The target was a hemerythrin-like domain-containing protein from Bacteroidota.

Target sequence: MNNPIHILLDEHAVLLKAVESSHMLQKVTDDTSYRNLLHDVILFFRNFTETYHHPKEEDFLYPLLRNRSENMNEKFIKEICDNHEDFKSLMADTENFYVSYNFKMLRSTFGAYLKLMKDHILRENTIVLSVAEQMLTQDELKSIAQHFKNLDEKNGEKEELIKNFKKISLQFA

Starting minibinder sequence: DERRRRRFEARRLDRMIDRLSSRLRRLLRRLRSSSGGSSSDRSEELEEVFEVIDELQDAFRRLDRLERR

Predicted structure:
Amino acid sequence: MNNPIHILLDEHAVLLKAVESSHMLQKVTDDTSYRNLLHDVILFFRNFTETYHHPKEEDFLYPLLRNRSENMNEKFIKEICDNHEDFKSLMADTENFYVSYNFKMLRSTFGAYLKLMKDHILRENTIVLSVAEQMLTQDELKSIAQHFKNLDEKNGEKEELIKNFKKISLQFA
Amino acid sequence: DERRRRRFEARRLDRMIDRLSSRLRRLLRRLRSSSGGSSSDRSEELEEVFEVIDELQDAFRRLDRLERR
Repeated sequence: MNNPIHILLDEHAVLLKAVESSHMLQKVTDDTSYRNLLHDVILFFRNFTETYHHPKEEDFLYPLLRNRSENMNEKFIKEICDNHEDFKSLMADTENFYVSYNFKMLRSTFGAYLKLMKDHILRENTIVLSVAEQMLTQDELKSIAQHFKNLDEKNGEKEELIKNFKKISLQFA
Repeated sequence: DERRRRRFEARRLDRMIDRLSSRLRRLLRRLRSSSGGSSSDRSEELEEVFEVIDELQDAFRRLDRLERR
């Protein structure tokens, strides 16, 4: 499937499933076990979002939507895009608490990250991708589909990253 | 109690989001279908689209504040 909106929806489904699996990790009461399992989980979220998912939106999708009008940018794209910086901030905090063995803040901050991720994806699916699907031309859709393909091929390991997370998540259940 | 009140309000917000989402999709389909129309007609339809988007974002923000995890 070459539809770029469906590519983003599929990646959102991967992230939502990862969030759901990670809620099981949040139930692990032993702090050392929690921290040990969390290591590869936060690497998954960081790599998947920063290498594969967010660049597709930030570099290709959002500019097309943003440029349609100042209203489109101000009312529609800007607020939703600001969430990507919030993810980076929460992940940086999570990593700091991971390194410092601050278990209370680690659990709290990663919990906040998971909530923000779920809420962001629901907003994007409901608003951003709905507008993109109806408002972008076929030529624009073809263009960004090619860019998405090129990005995935350049980085090379998206499917392996997904496969590895599924293996890790079996340790939560 | 407060927990029951929060669940009731969350369900209300979820229903509102569903209604607004459906309305947004209808407005966008109309906007796409009227691409050959006058510029004033498109402007009115686009304004309505942004009004619904504002309402959706408000509903999502209220749901975020209501739900603690």

Every structure and binding outcome here came from computation, and nothing was measured.

The Q57L mutation boosted predicted affinity for the target. On the binder's second helix, Gln57 had hydrogen bonded to the target's Glu79, whereas leucine packed against the target's Ile127. Burying a greasy side chain was probably worth more than that hydrogen bond, for which water could compete. Leu57 became part of the baseline.

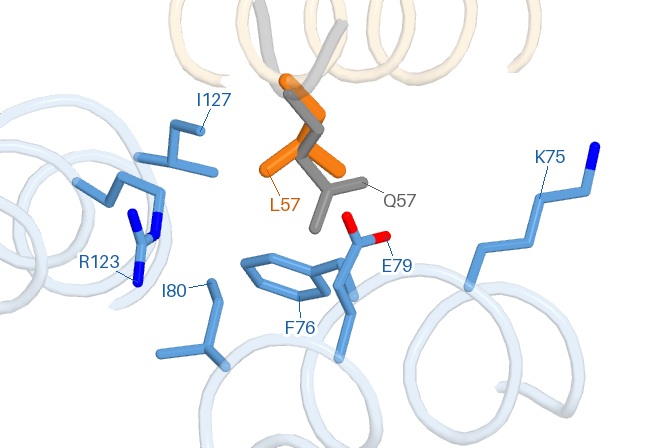
Q57L near target Glu79 and Ile127, with the old side chain in gray, the new one in orange and target residues in blue. These views use one predicted model apiece and draw its polar contacts as dashes; the discussion ignores those that don't recur across predictions.

Consider D64S, further along the same helix, which improved modelled binding. Asp64 had formed a salt bridge with the target's Lys115, but it also sat close to the negative charge of the target's Asp119. Serine hydrogen bonded to both, with a backbone bond to Lys115 as well, and the binder's Arg68 came to rest against that lysine. A small, neutral hydroxyl seemed to suit this mixed-charge spot because it could engage either neighbor without repelling the other. Ser64 was kept.

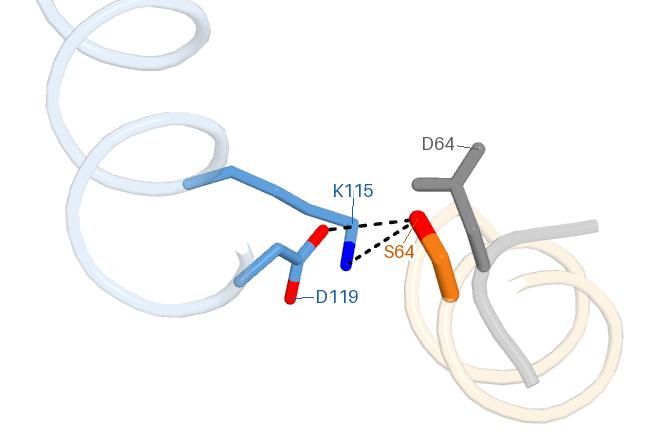
D64S beside target Lys115 and Asp119.

For predicted binding to the target, L56T was detrimental. Leu56, on the second helix, had covered the target's Thr126 and Ile127, while threonine reached only Ile127. The shorter, more polar side chain likely left the patch underfilled, and its branching near the backbone is also less comfortable in a helix. The baseline kept leucine.

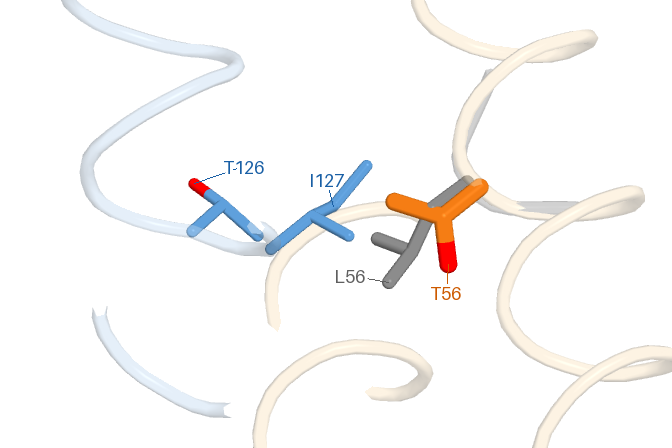
L56T facing target Thr126 and Ile127.

With R25K, computed affinity was essentially unaltered. Arg25, on the binder's first helix, had only grazed the target's Asn125 and Ser130, and lysine settled against Ser130. Trading one long, positive side chain for another at the edge of the interface apparently mattered little, and the mutation was not carried forward.

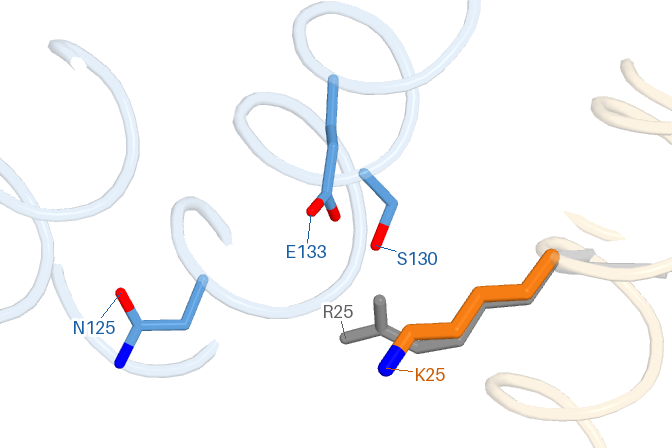
R25K with target Asn125, Ser130 and Glu133.

The binder carrying F60W underperformed the baseline in predicted binding by a wide margin. Phe60, on the second helix, had lain across the target's Leu122, Arg123, Thr126 and Ile127. Tryptophan kept the other contacts but lost Leu122. Further along, the binder's Ser64 lost a hydrogen bond to the target's Lys115, and Arg68 came away from it too. The larger ring may have fitted poorly enough to shift that end of the helix, so Phe60 stayed.

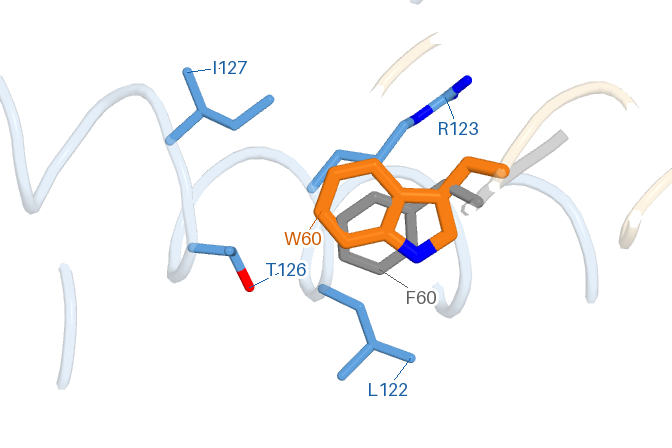
F60W among target Leu122, Arg123, Thr126 and Ile127.

The combined effect of L28F and L57Q on modelled binding was strongly unfavorable. Leu28, on the first helix, had nestled against the target's Ser130, Val131, Gln134 and Met135, and phenylalanine no longer reached Ser130. The restored Gln57 lay against the target's Phe76 and Ile127 without recovering its bond to Glu79. The binder's Leu31 also lost the target's Met135, while Ser64 lost a bond to Lys115 and Arg68 lost its packing there.

Glutamine had already been less favored than leucine at 57, and a bulky ring at 28 may have added to the trouble, but their shares could not be separated. Both mutations were dropped.

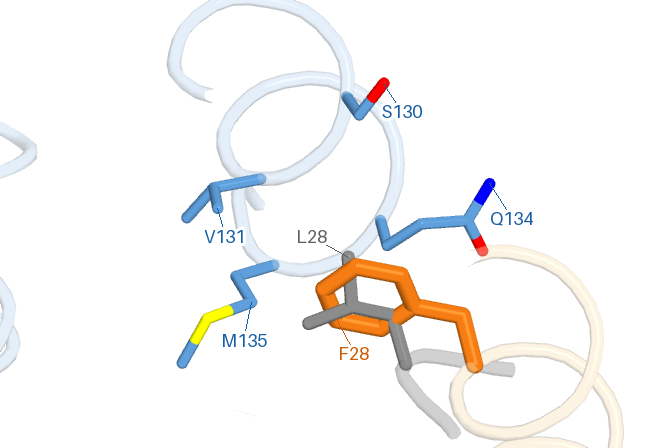
L28F beside target Ser130, Val131, Gln134 and Met135.

The L24Y mutation severely compromised predicted affinity. Leu24, on the first helix, had made only glancing contact with the target's Thr126, Ile127 and Ser130. Tyrosine packed against Ile127 and Ser130 and hydrogen bonded to the Ile127 backbone, while the binder's Arg68 lost touch with the target's Lys115. Those contacts did not readily explain so large a drop, though the ring may have strained the fit between the helices. Leu24 was retained.

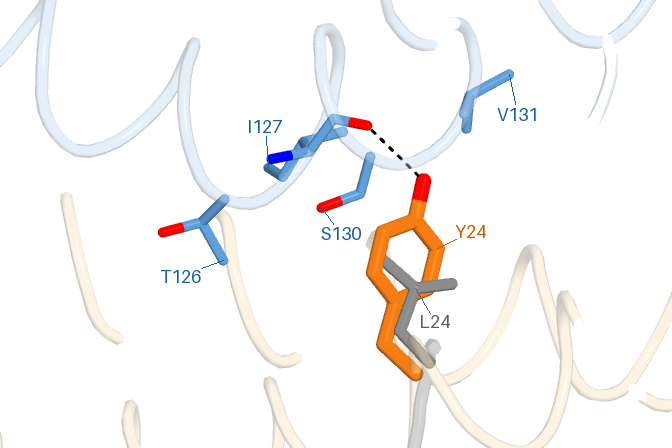
L24Y near target Thr126, Ile127, Ser130 and Val131.

Next came L31G, which made computed binding far worse. Leu31, toward the end of the first helix, had packed against the target's Met135, and glycine made no lasting contact. Removing the side chain took away a hydrophobic partner for the methionine, and glycine's flexibility could also have loosened the helix. The baseline was unchanged.

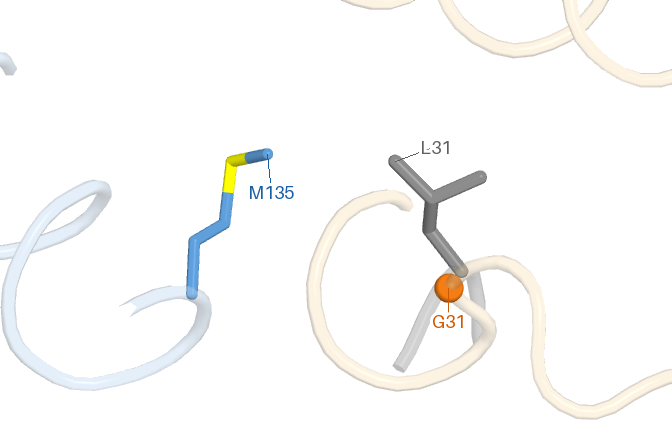
L31G opposite target Met135.

For modelled binding, L56N was highly detrimental. Where the binder's leucine had covered the target's Thr126 and Ile127, the asparagine mutant could not be placed on the target with confidence, so its contacts were unknown. Together with the milder loss from threonine, this suggested that position 56 needed nonpolar bulk, which a small amide supplies even less well. Leu56 stayed.

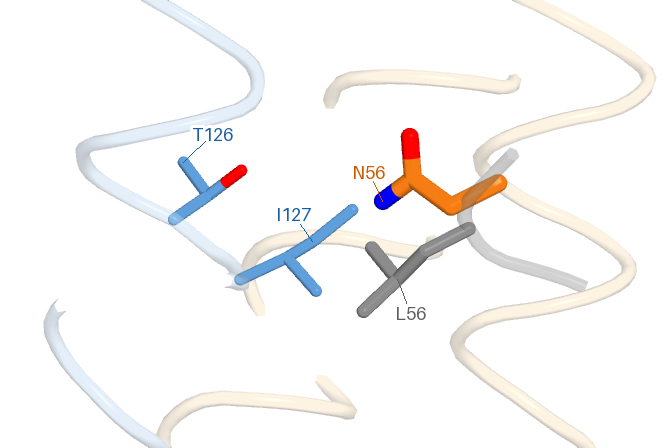
L56N with target Thr126 and Ile127.

With F60K, predicted affinity was badly compromised. This mutant also lacked a reliable binding pose. Lysine removed the ring that had spanned the target's Leu122, Arg123, Thr126 and Ile127, and in the old pose it would have brought a positive charge near Arg123. Since tryptophan had fared poorly too, the site appeared to want both the nonpolar character and the particular size of phenylalanine, which was kept.

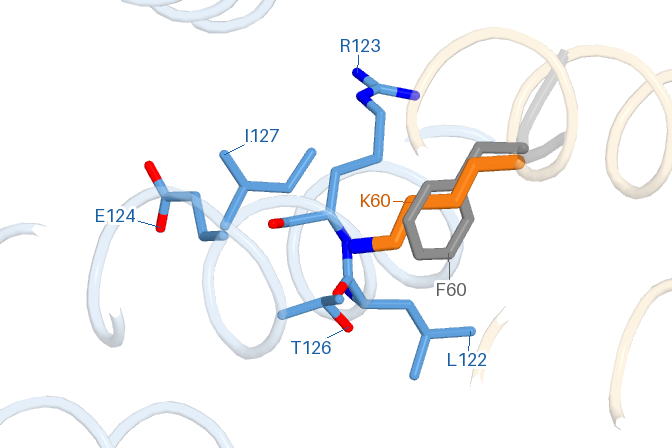
F60K laid onto the earlier design's pose, with target Leu122, Arg123, Glu124, Thr126 and Ile127.

The binder carrying R29K roughly matched the baseline in predicted binding. At this first-helix position, arginine and lysine alike merely brushed the target's Gln134. The charge was preserved and there was little contact to lose, which probably accounted for the indifference. Arg29 remained.

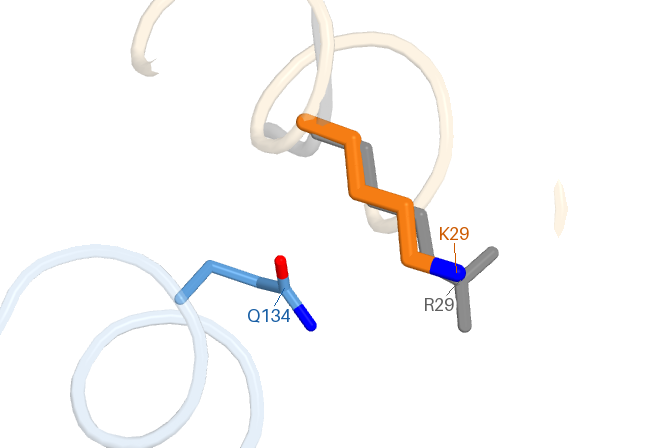
R29K near target Gln134.

The effect of F50Y on computed binding was negligible. Phe50, early in the second helix, had rested on the target's loop residues Asn71 and Met72 and on the nearby Lys75. Tyrosine kept the loop contacts and hydrogen bonded to the Met72 backbone, but gave up Lys75. The binder's Arg32 also picked up a bond to the backbone of the target's Gln134. The gains and the loss may have roughly cancelled, and the mutation was not adopted.

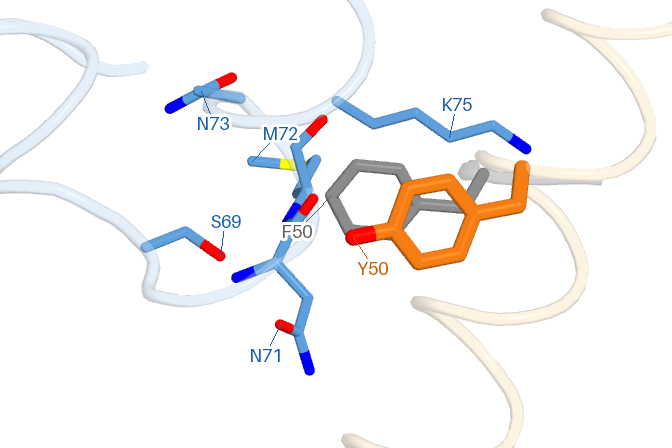
F50Y beside target Ser69, Asn71, Met72, Asn73 and Lys75.

The L31N mutation lowered predicted affinity. Like glycine before it, asparagine at this binder position failed to hold the contact that leucine had made with the target's Met135. Both results pointed to a need for a hydrophobic side chain long enough to reach the methionine. The penalty was smaller this time, perhaps because asparagine disturbs a helix less than glycine does. Leu31 was kept.

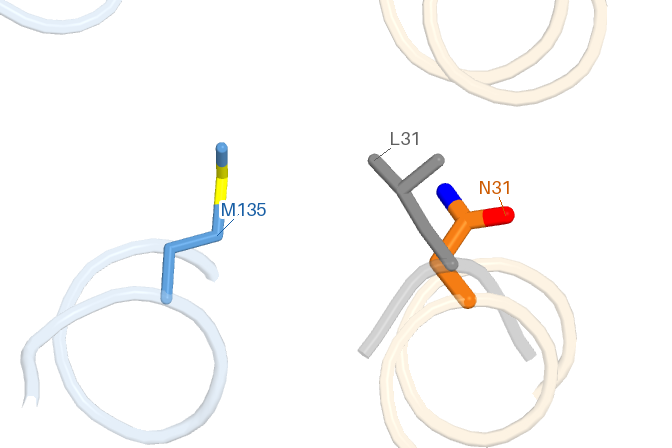
L31N opposite target Met135.

Consider R25I together with R68S, a pair that improved modelled binding. Position 25 stayed at the margin, with isoleucine skimming the target's Ser130 and Gln134 where arginine had skimmed Asn125 and Ser130. At the end of the second helix, Ser68 made only faint contact with the target's Lys115, against which Arg68 had packed. The binder's Arg32 gained a hydrogen bond to the target's Gln134 backbone.

Removing a positive charge beside Lys115 could have helped, as could a less polar residue at 25, but the contacts offered no clear explanation and neither mutation was tested alone. Both entered the baseline.

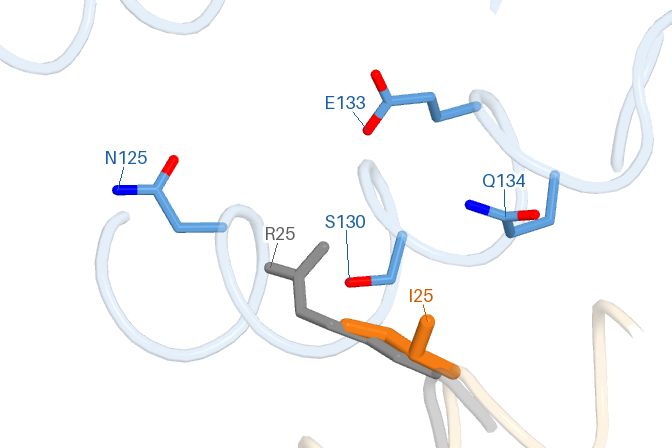
R25I near target Asn125, Ser130, Glu133 and Gln134.

For predicted binding, S21H was beneficial. Ser21, on the first helix, had hardly reached the target's Thr126. Histidine packed against that threonine and hydrogen bonded to its backbone and to the target's Ser130, while the binder's Ile25 now settled onto Ser130 too. A ring with polar nitrogens plausibly suited this hydroxyl-bearing surface, spanning a gap that serine was too short to fill. His21 was carried forward.

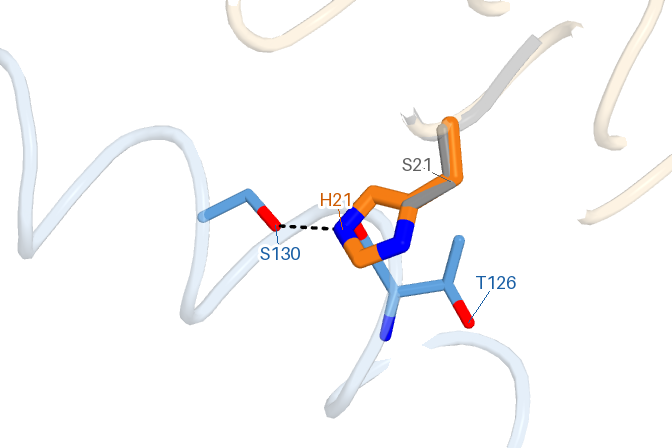
S21H beside target Thr126 and Ser130.

With L46M, computed affinity was about the same. The binder's Leu46, near the start of the second helix, had no persistent target contact, and methionine only brushed the target's Ser69 and Met72. The binder's Leu28 also lost its contact with the target's Ser130. Position 46 seemed too peripheral for this conservative swap to matter, and leucine stayed.

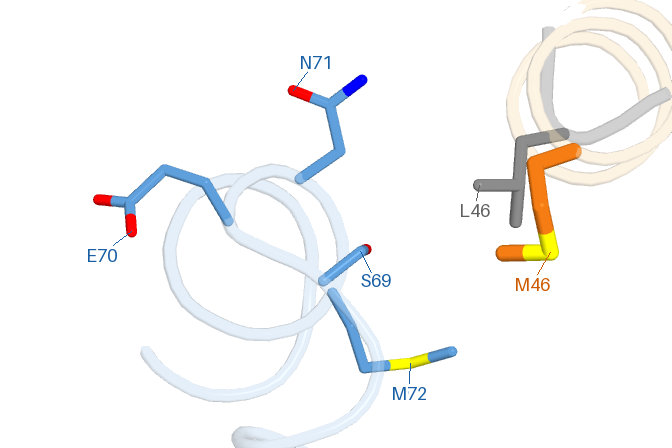
L46M near target Ser69, Glu70, Asn71 and Met72.

The best design overall carried S21H, R25I, Q57L, D64S and R68S. It was predicted to bind far better than the starting minibinder, with a confidently modelled interface.

Final sequence: DERRRRRFEARRLDRMIDRLHSRLIRLLRRLRSSSGGSSSDRSEELEEVFEVIDELLDAFRRLSRLESR

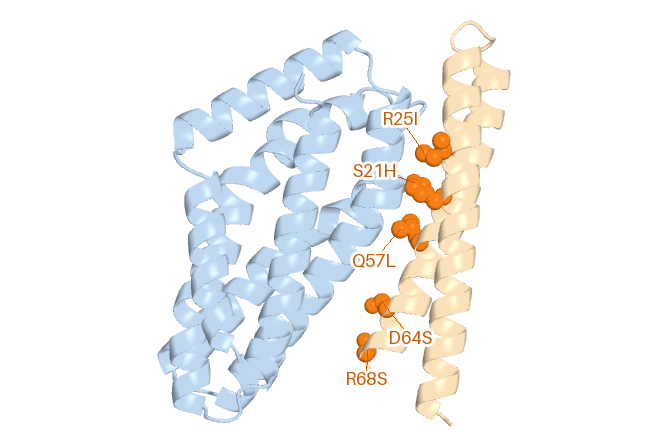
The final complex, with the target in pale blue, the binder in pale orange and side chains that differ from the start as orange spheres.

For this target, the predictions favored a closely fitted hydrophobic center. Binder Leu56, Leu57 and Phe60, alongside the untested Ile53, covered the target surface around Leu122, Arg123, Thr126 and Ile127, extending to Phe76 and Ile80. On the other helix, Leu28 and Leu31 covered the patch around Val131 and Met135.

Around that center, the models preferred polar groups matched to their neighbors: histidine at binder position 21 for the target's Thr126 and Ser130, and a small neutral hydroxyl at 64 for Lys115 and Asp119. Binder Asp54, Arg61 and Glu67 formed salt bridges with target Lys75, Glu79 and Lys118, respectively, though their value was never tested. Isoleucine at 25 and serine at 68 were favored as a pair, and positions 29, 46 and 50 tolerated conservative swaps.

The predictions argued against small or polar residues at 31 and 56, lysine or tryptophan at 60, tyrosine at 24, and an acid at 64 beside the target's Asp119. Phenylalanine at 28 was suspect too, although it was only tried together with glutamine at 57.